# Mutations in a nanobody designed against PhnG

The target is the phosphonate C-P lyase system protein PhnG from Alicyclobacillus: MDTRQRTKILSEISLRELQPWMVQVKRMADIQVIKPPQMGLVMMRAKESVEQEVFNAGEVLVSECAVMVDGQLGYGVITEKDLERVHALAVLDAIFHANNSKWEALQKELDAWLLEQEGQQDESWRRDFAKIQRSLVNFDLLEEVDND

The starting nanobody, numbered sequentially along its chain, is: QVQLVESGGGLVQAGDSLRLSCAASGRNLSNSDAGWFRQALGKEREFVAVIEGRDGTTYYTDSVKGRFTISRDNAKNTVYLQMNSLKPEDTAVYYCARWGPEIDLGELYFYRSFYWGQGTQVTVSS

This is the structural model for those sequences.
């Protein structure tokens, strides 16, 4: 599972579900806060498909946090005001990128758990998509429309 | 392609000063968070200093407070670490990092990106 897929799954998981993992990490290492959990601004950057150039599309208010665990930097970001959850996400990000064999078993357990969560999220997403589908307009049938 | 290049390391004596530079290329990172980290021989990498991208708030590890200053020059896309009153305990490879969230507009979520330099050696003899 790559970092982007993992981040997507984690961004939809509640603090209550993350807490058992946090307890386990805290038993295994000290967590050093680098950037305290806080609200911040994120530059939205888009990459055009033709020549790979990135441009600024705007700014979004987020919760963010950075931590260090066993010399590994972790970073959490979410679009909600939820400072406890973003701290947990930063810690788990550090764990997933840790190269120390001490974390290997926890990484495997987390990956297995995230795959299960992805399956549940996919079912929820299919339900939400079906609701959206009922209100969608088929863009293949639309002509260009001027809004004067 | 983003590249971070550290410079300014070297061999100095205790009490001396050094200024490290971290120049970014390939992309303007003026709004990203930036930090300095160090790793002494046989030890884990540790946080030294961070400067926040938008508001410039700084954080320091306790052992360097009052001696080290992180700063930036957005026009040069460069982050600095001014190191004063150096001690033998400051001997390490110093790494620059820059990080921040990016958005995947196709799936409308944030993911993180980290960029690391290759490191510059600082050696403080007593």
């Amino acid at each position: 599972m790559d970092t982007r897929q993992r981040t997507k799954i984690l961004s939809e998981i509640s603090l209550r579900e993350l807490q058992p993992w946090m307890v386990q990490v805290k038993r295994m290492a000290d967590i050093q806060v680098i950037k305290p959990p806080q609200m911040g601004l994120v530059m939205m950057r888009a990459k055009e498909s033709v020549e790979q150039e990135v441009f600024n599309a705007g700014e979004v208010l987020v919760s963010e946090c950075a931590v260090m665990v066993d010399g590994q930097l972790g970073y959490g970001v979410i679009t909600e005001k939820d400072l406890e959850r973003v701290h947990a996400l930063a810690v788990l990000d550090a764990i997933f990128h840790a190269n120390n064999s001490k974390w290997e078993a926890l990484q495997k357990e987390l990956d297995a758990w995230l795959l299960e969560q992805e399956g549940q999220q996919d079912e929820s997403w299919r339900r939400d998509f079906a609701k959206i589908q009922r209100s969608l307009v088929n863009f293949d049938l639309l002509e260009e429309v001027d809004n004067d | 392609q983003v590249q971070l290049v550290e410079s300014g390391g070297g061999l100095v004596q205790a009490g001396d000063s050094l200024r490290l530079s971290c120049a970014a290329s390939g992309r303007n990172l003026s709004n990203s968070d930036a930090g300095w980290f160090r790793q002494a021989l046989g030890k884990e990498r540790e946080f030294v200093a961070v400067i926040e991208g938008r508001d410039g708030t700084t954080y320091y590890t306790d052992s360097v407070k009052g001696r080290f200053t992180i700063s930036r020059d957005n026009a040069k896309n460069t982050v600095y670490l001014q190191m004063n009153s150096l001690k033998p305990e400051d001997t390490a490879v110093y790494y620059c990092a820059r990080w921040g969230p990016e958005i995947d507009l196709g799936e409308l979520y944030f993911y993180r990106s980290f960029y690391w330099g290759q490191g510059t050696q600082v050696t403080v003899s007593s």

All structures and binding outcomes here are computed predictions, not measurements.

## Arginine 54 to lysine, phenylalanine 110 to tryptophan, tyrosine 111 to leucine

Together, arginine 54 to lysine, phenylalanine 110 to tryptophan and tyrosine 111 to leucine lower predicted affinity. In CDR3, Phe110 covers target Val42, Val60, Val62, Val77 and Thr79, whereas Trp110 lies against Thr7 in a shifted pose. Leu111 loses the tyrosine's packing on target Arg4 and Thr7, while Lys54 in CDR2 reaches target Leu41. Leaving the hydrophobic patch may be costly, but no mutation is isolated. The starting design remains the parent sequence, which only an improved mutant replaces.

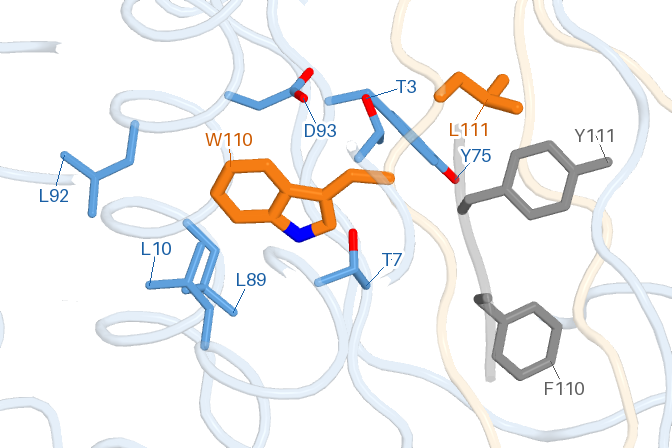
Phenylalanine 110 to tryptophan and tyrosine 111 to leucine near target Thr3 and Thr7, with old side chains gray, new ones orange and target residues blue. In every panel, a dashed line is a polar contact in that particular model; the text counts only contacts that most of the models share.

## Tyrosine 109 to serine

Predicted binding strength for tyrosine 109 to serine seems level with the parent sequence. The CDR3 ring rests on target Lys8, while serine makes no lasting contact, suggesting that this packing is dispensable.

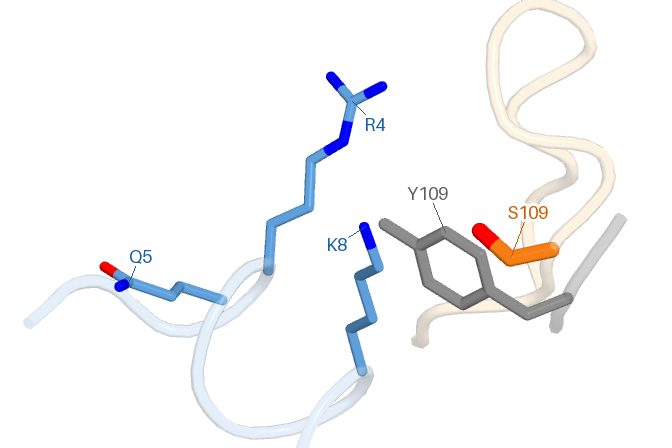
Tyrosine 109 to serine near target Arg4, Gln5 and Lys8.

## Arginine 54 to glutamate

Arginine 54 to glutamate gives a binder expected to match the parent sequence. Glutamate meets target Leu41 where arginine has no stable partner, but binder Asp104 loses its salt bridge to target Arg4.

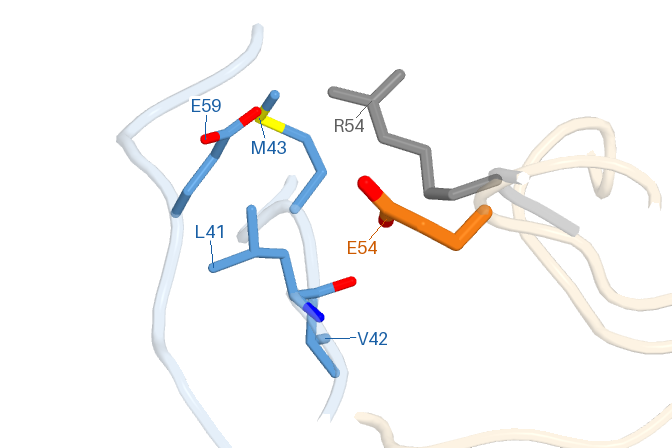
Arginine 54 to glutamate near target Leu41 and Glu59.

## Aspartate 33 to glutamine, proline 101 to phenylalanine, aspartate 104 to glutamate

With aspartate 33 to glutamine, proline 101 to phenylalanine and aspartate 104 to glutamate, the nanobody is predicted to bind less readily. In CDR1, Gln33 replaces a salt bridge to target Lys35 with a hydrogen bond. In CDR3, Phe101 keeps target Val42 and Val77 but loses Tyr75, and Glu104 only grazes target Arg4. Weakened charge pairing is a plausible cause.

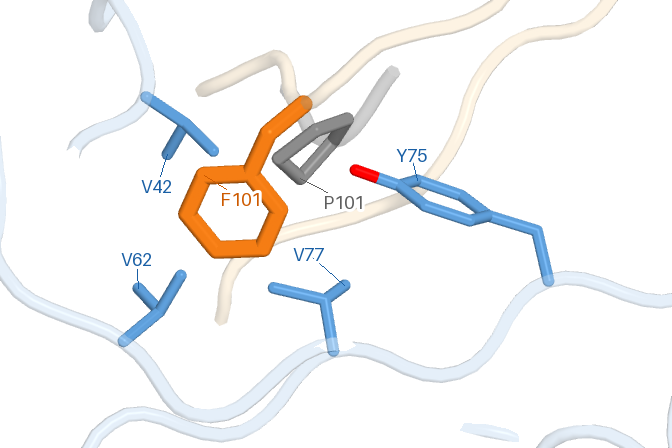
Proline 101 to phenylalanine among target Val42, Tyr75 and Val77.

## Aspartate 33 to serine

Consider aspartate 33 to serine alone: modelled affinity falls relative to the parent sequence. The salt bridge and packing with target Lys35 disappear, the pose moves, and binder Phe114 and Trp116 lose contacts along target Leu73 to Tyr75. A new salt bridge from binder Arg54 to target Glu64 does not compensate, so Asp33 probably helps position the nanobody.

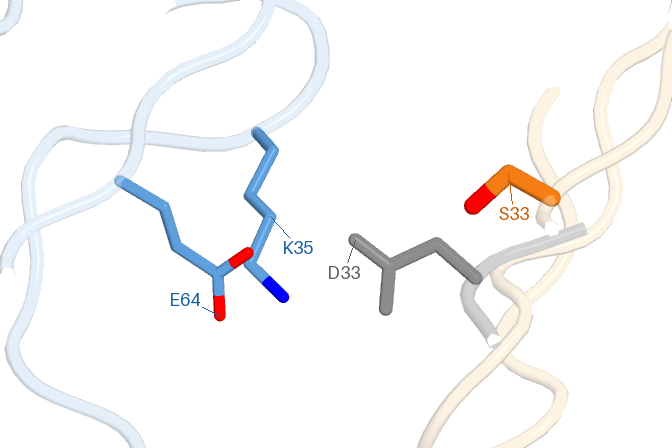
Aspartate 33 to serine near target Lys35 and Glu64.

## Phenylalanine 114 to tyrosine

Computed binding strength for phenylalanine 114 to tyrosine is higher than for the parent sequence. This CDR3 ring still lies on target Leu73 and Tyr75, trades Gly74 for His97, and now hydrogen-bonds to Asp93 and the Tyr75 backbone. Binder Arg112 leaves target His97 for hydrogen bonds with Thr7 and the same backbone. The added hydroxyl appears to satisfy polar groups beside a hydrophobic surface. The mutation is carried forward.

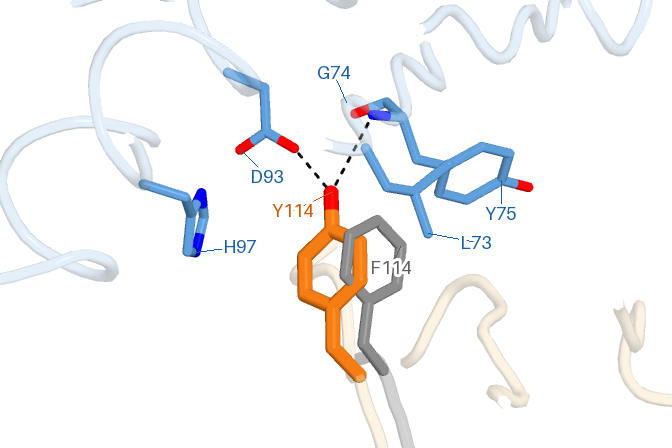
Phenylalanine 114 to tyrosine among target Leu73, Tyr75, Asp93 and His97.

## Aspartate 33 to tryptophan, tyrosine 109 to leucine, tyrosine 114 to arginine

Combining aspartate 33 to tryptophan, tyrosine 109 to leucine and tyrosine 114 to arginine is expected to give a far poorer binder. Trp33 touches target Lys35 without pairing its charge, and Leu109 moves from target Lys8 and Ser11 to Thr7. Arg114 forms a salt bridge with target Asp93 but gives up packing on Leu73 and Tyr75. The pose shifts, perhaps because two anchoring sites change at once.

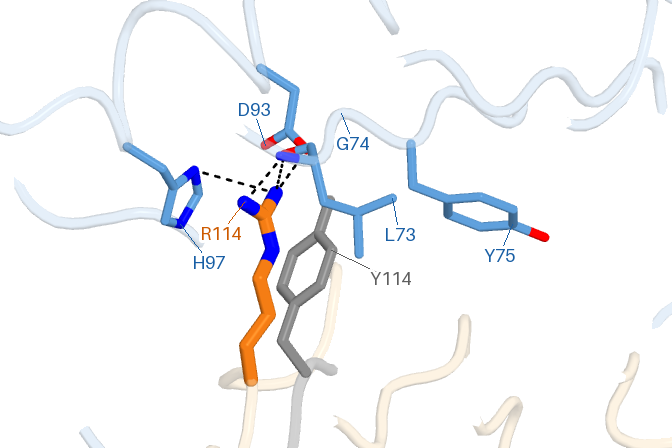
Tyrosine 114 to arginine near target Leu73, Asp93 and His97.

## Proline 101 to isoleucine

With proline 101 to isoleucine, the nanobody is predicted to bind as before. Both side chains contact target Val42, Tyr75 and Val77, consistent with a site that accepts aliphatic residues. Binder Phe110 loses those two valines, while binder Glu52 gains a salt bridge to target Lys35.

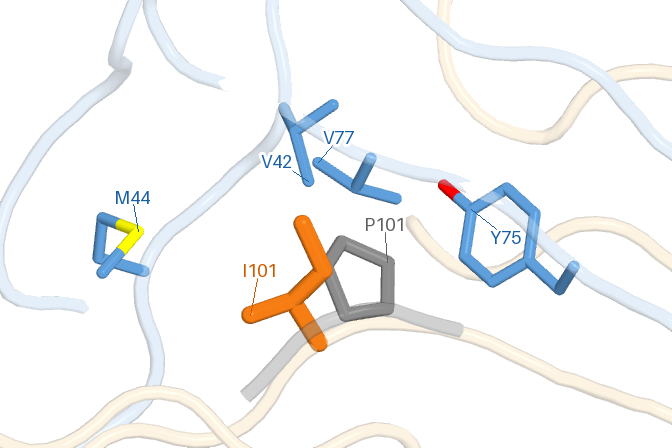
Proline 101 to isoleucine among target Val42, Tyr75 and Val77.

## Leucine 105 to glutamate

Leucine 105 to glutamate neither raises nor lowers modelled affinity. This CDR3 position leaves target Met44 and Ala46 for Lys47. New salt bridges, from binder Glu52 and Glu107 to target Lys35 and Arg4 respectively, may offset the lost hydrophobic contact.

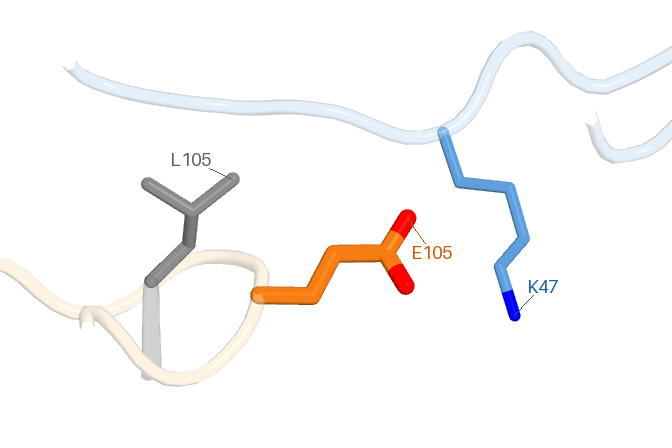
Leucine 105 to glutamate beside target Lys47.

## Tyrosine 59 to isoleucine, tryptophan 99 to isoleucine, tyrosine 114 to methionine

Predicted binding with tyrosine 59 to isoleucine, tryptophan 99 to isoleucine and tyrosine 114 to methionine seems level with the parent sequence. Ile59 in CDR2 loses target Pro36, while Ile99 in CDR3 preserves packing on target Leu73 and Tyr75. Met114 retains only Leu73 and neither hydrogen bond. The contacts do not explain this tolerance, but those bonds appear inessential in this combination.

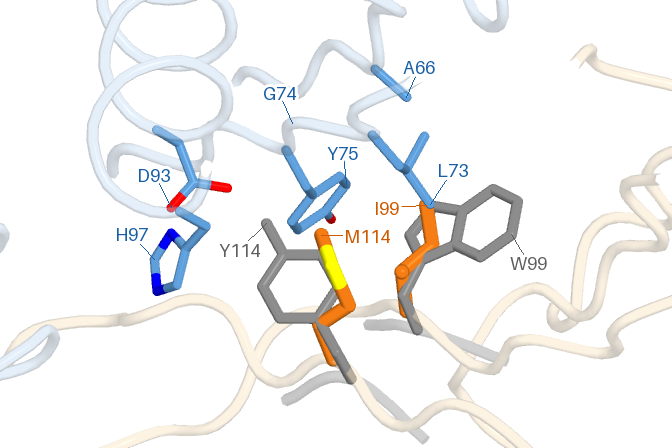
Tyrosine 114 to methionine and tryptophan 99 to isoleucine near target Leu73, Tyr75 and Asp93.

## Aspartate 104 to glutamate

On its own, aspartate 104 to glutamate is expected to make a better binder. Asp104 has no persistent target contact in the current parent sequence, and Glu104 gains none, so the contacts leave the improvement unexplained. The mutation is retained, although it also belongs to an earlier, poorer triple mutant.

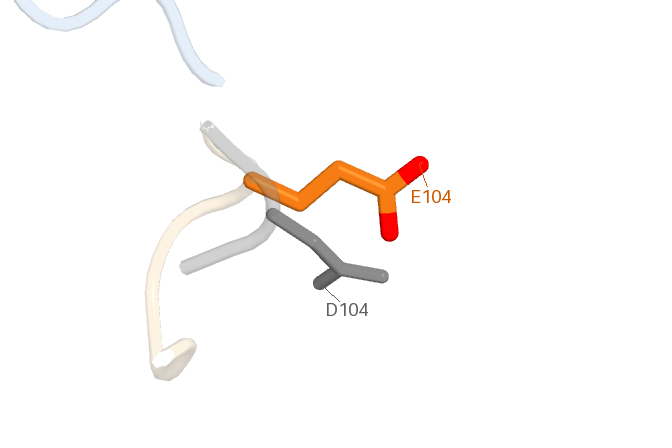
Aspartate 104 to glutamate, with no target residue close enough to draw.

## Asparagine 31 to glutamine, glutamate 52 to aspartate, glycine 100 to lysine

With asparagine 31 to glutamine, glutamate 52 to aspartate and glycine 100 to lysine, the nanobody is predicted to bind more readily. In CDR2, the shorter Asp52 exchanges packing on target Lys35 and a hydrogen bond to Gln38 for a salt bridge with Lys35, despite the nearby negative Glu64. Binder Arg54 gains a hydrogen bond to the target Leu41 backbone. Gln31 loses a marginal contact with target Arg45, and Lys100, like glycine, only brushes target Tyr75. The salt bridge may contribute, but the mutations are not separated, and all three are carried forward.

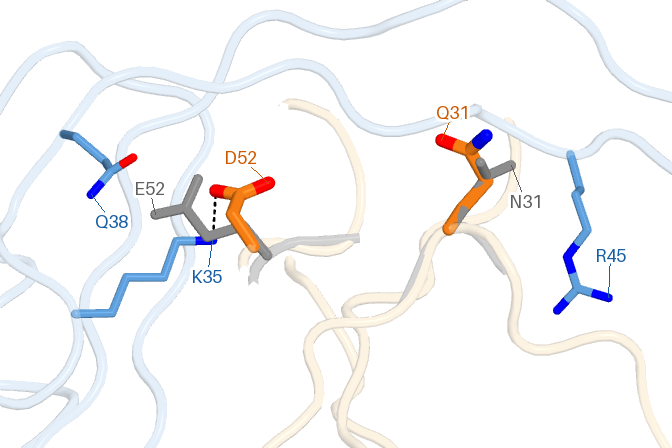
Glutamate 52 to aspartate and asparagine 31 to glutamine with target Lys35, Gln38 and Arg45.

## Glutamate 107 to glutamine

Consider glutamate 107 to glutamine: computed affinity is unchanged. In this parent sequence the CDR3 glutamate only skims target Arg4, so a neutral amide without stable contacts probably has little to lose.

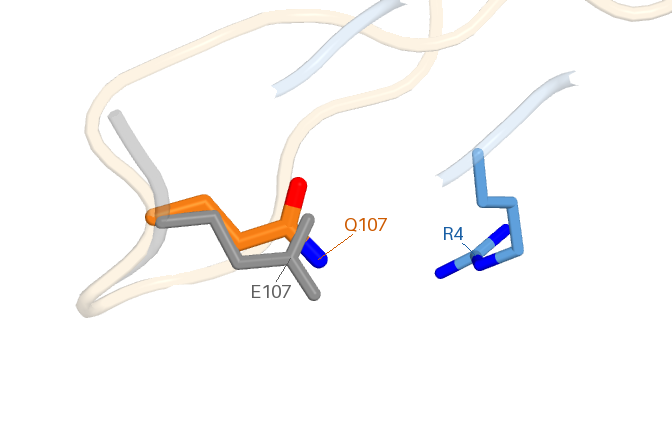
Glutamate 107 to glutamine near target Arg4.

## Phenylalanine 110 to leucine

Modelled binding strength for phenylalanine 110 to leucine is comparable to that of the parent sequence. Leucine covers the same target residues, Val42, Val62, Val77, Ile78 and Thr79, suggesting that this patch needs hydrophobic bulk more than aromaticity. Binder Tyr114 loses its hydrogen bond to the target Tyr75 backbone without evident cost.

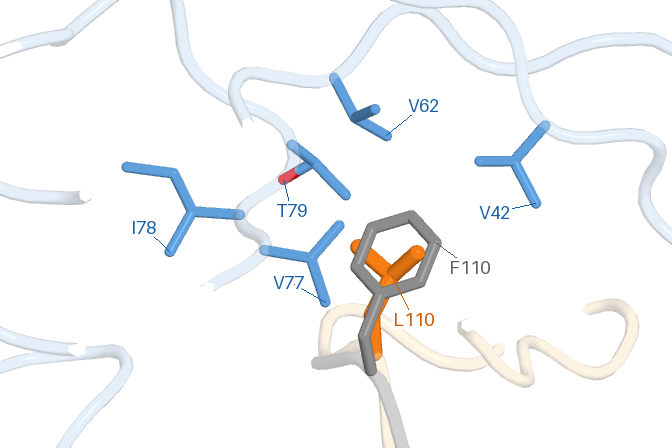
Phenylalanine 110 to leucine among target Val42, Val62, Val77, Ile78 and Thr79.

## Valine 50 to tyrosine, aspartate 52 to asparagine, leucine 108 to methionine

Valine 50 to tyrosine, aspartate 52 to asparagine and leucine 108 to methionine together are expected to give a poorer binder. Tyr50 in CDR2 keeps target Ile34 and adds Lys35, but neutral Asn52 loses the salt bridge to that lysine. Met108, at a previously unengaged CDR3 position, grazes target Thr79. Either the lost charge or the added bulk could be responsible.

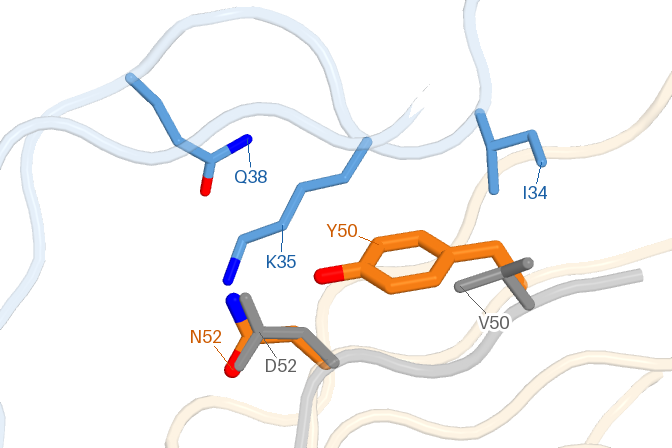
Aspartate 52 to asparagine and valine 50 to tyrosine near target Ile34, Lys35 and Gln38.

## Tyrosine 111 to tryptophan

With tyrosine 111 to tryptophan, the nanobody is predicted to bind much as before. The indole preserves packing on target Arg4 without the tyrosine's hydrogen bond, and binder Tyr114 again releases the target Tyr75 backbone. Neither bond seems decisive.

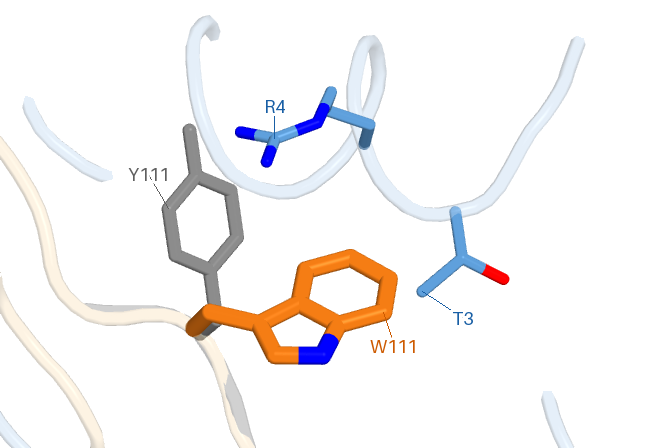
Tyrosine 111 to tryptophan near target Thr3 and Arg4.

## What the predictions favor against PhnG

The best design carries Gln31, Asp52, Lys100, Glu104 and Tyr114, and is predicted to bind far better than the start, with a confidently modelled interface: QVQLVESGGGLVQAGDSLRLSCAASGRNLSQSDAGWFRQALGKEREFVAVIDGRDGTTYYTDSVKGRFTISRDNAKNTVYLQMNSLKPEDTAVYYCARWKPEIELGELYFYRSYYWGQGTQVTVSS

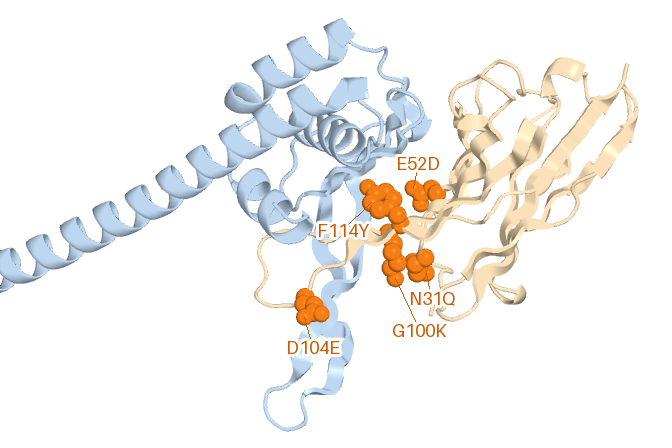
The final complex, with the target pale blue, the binder pale orange and side chains that differ from the start as orange spheres.

The predictions favor acidic residues at binder positions 33 and 52, facing target Lys35, with the clearest evidence for Asp33. They also favor hydrophobic cover: framework Phe37 and Phe47 with Val50 around target Ile34, Trp99 and Trp116 at target Leu73, and Pro101 and Phe110 over target Val42 and Val77. Isoleucine at 101 or leucine at 110 serves about equally well. Beside target Tyr75 and Asp93, binder Arg112 supplies a salt bridge, and tyrosine is preferred to phenylalanine at 114, although methionine is tolerated in one combination. Glutamate is favored at 104 for no visible reason, while positions 105, 107 and 109 accept the polar replacements tested.

The main change to avoid is removing negative charge near target Lys35. Tryptophan at binder position 110, arginine at 114, phenylalanine at 101 and tyrosine at 50 also warrant caution, though each appears only alongside other mutations.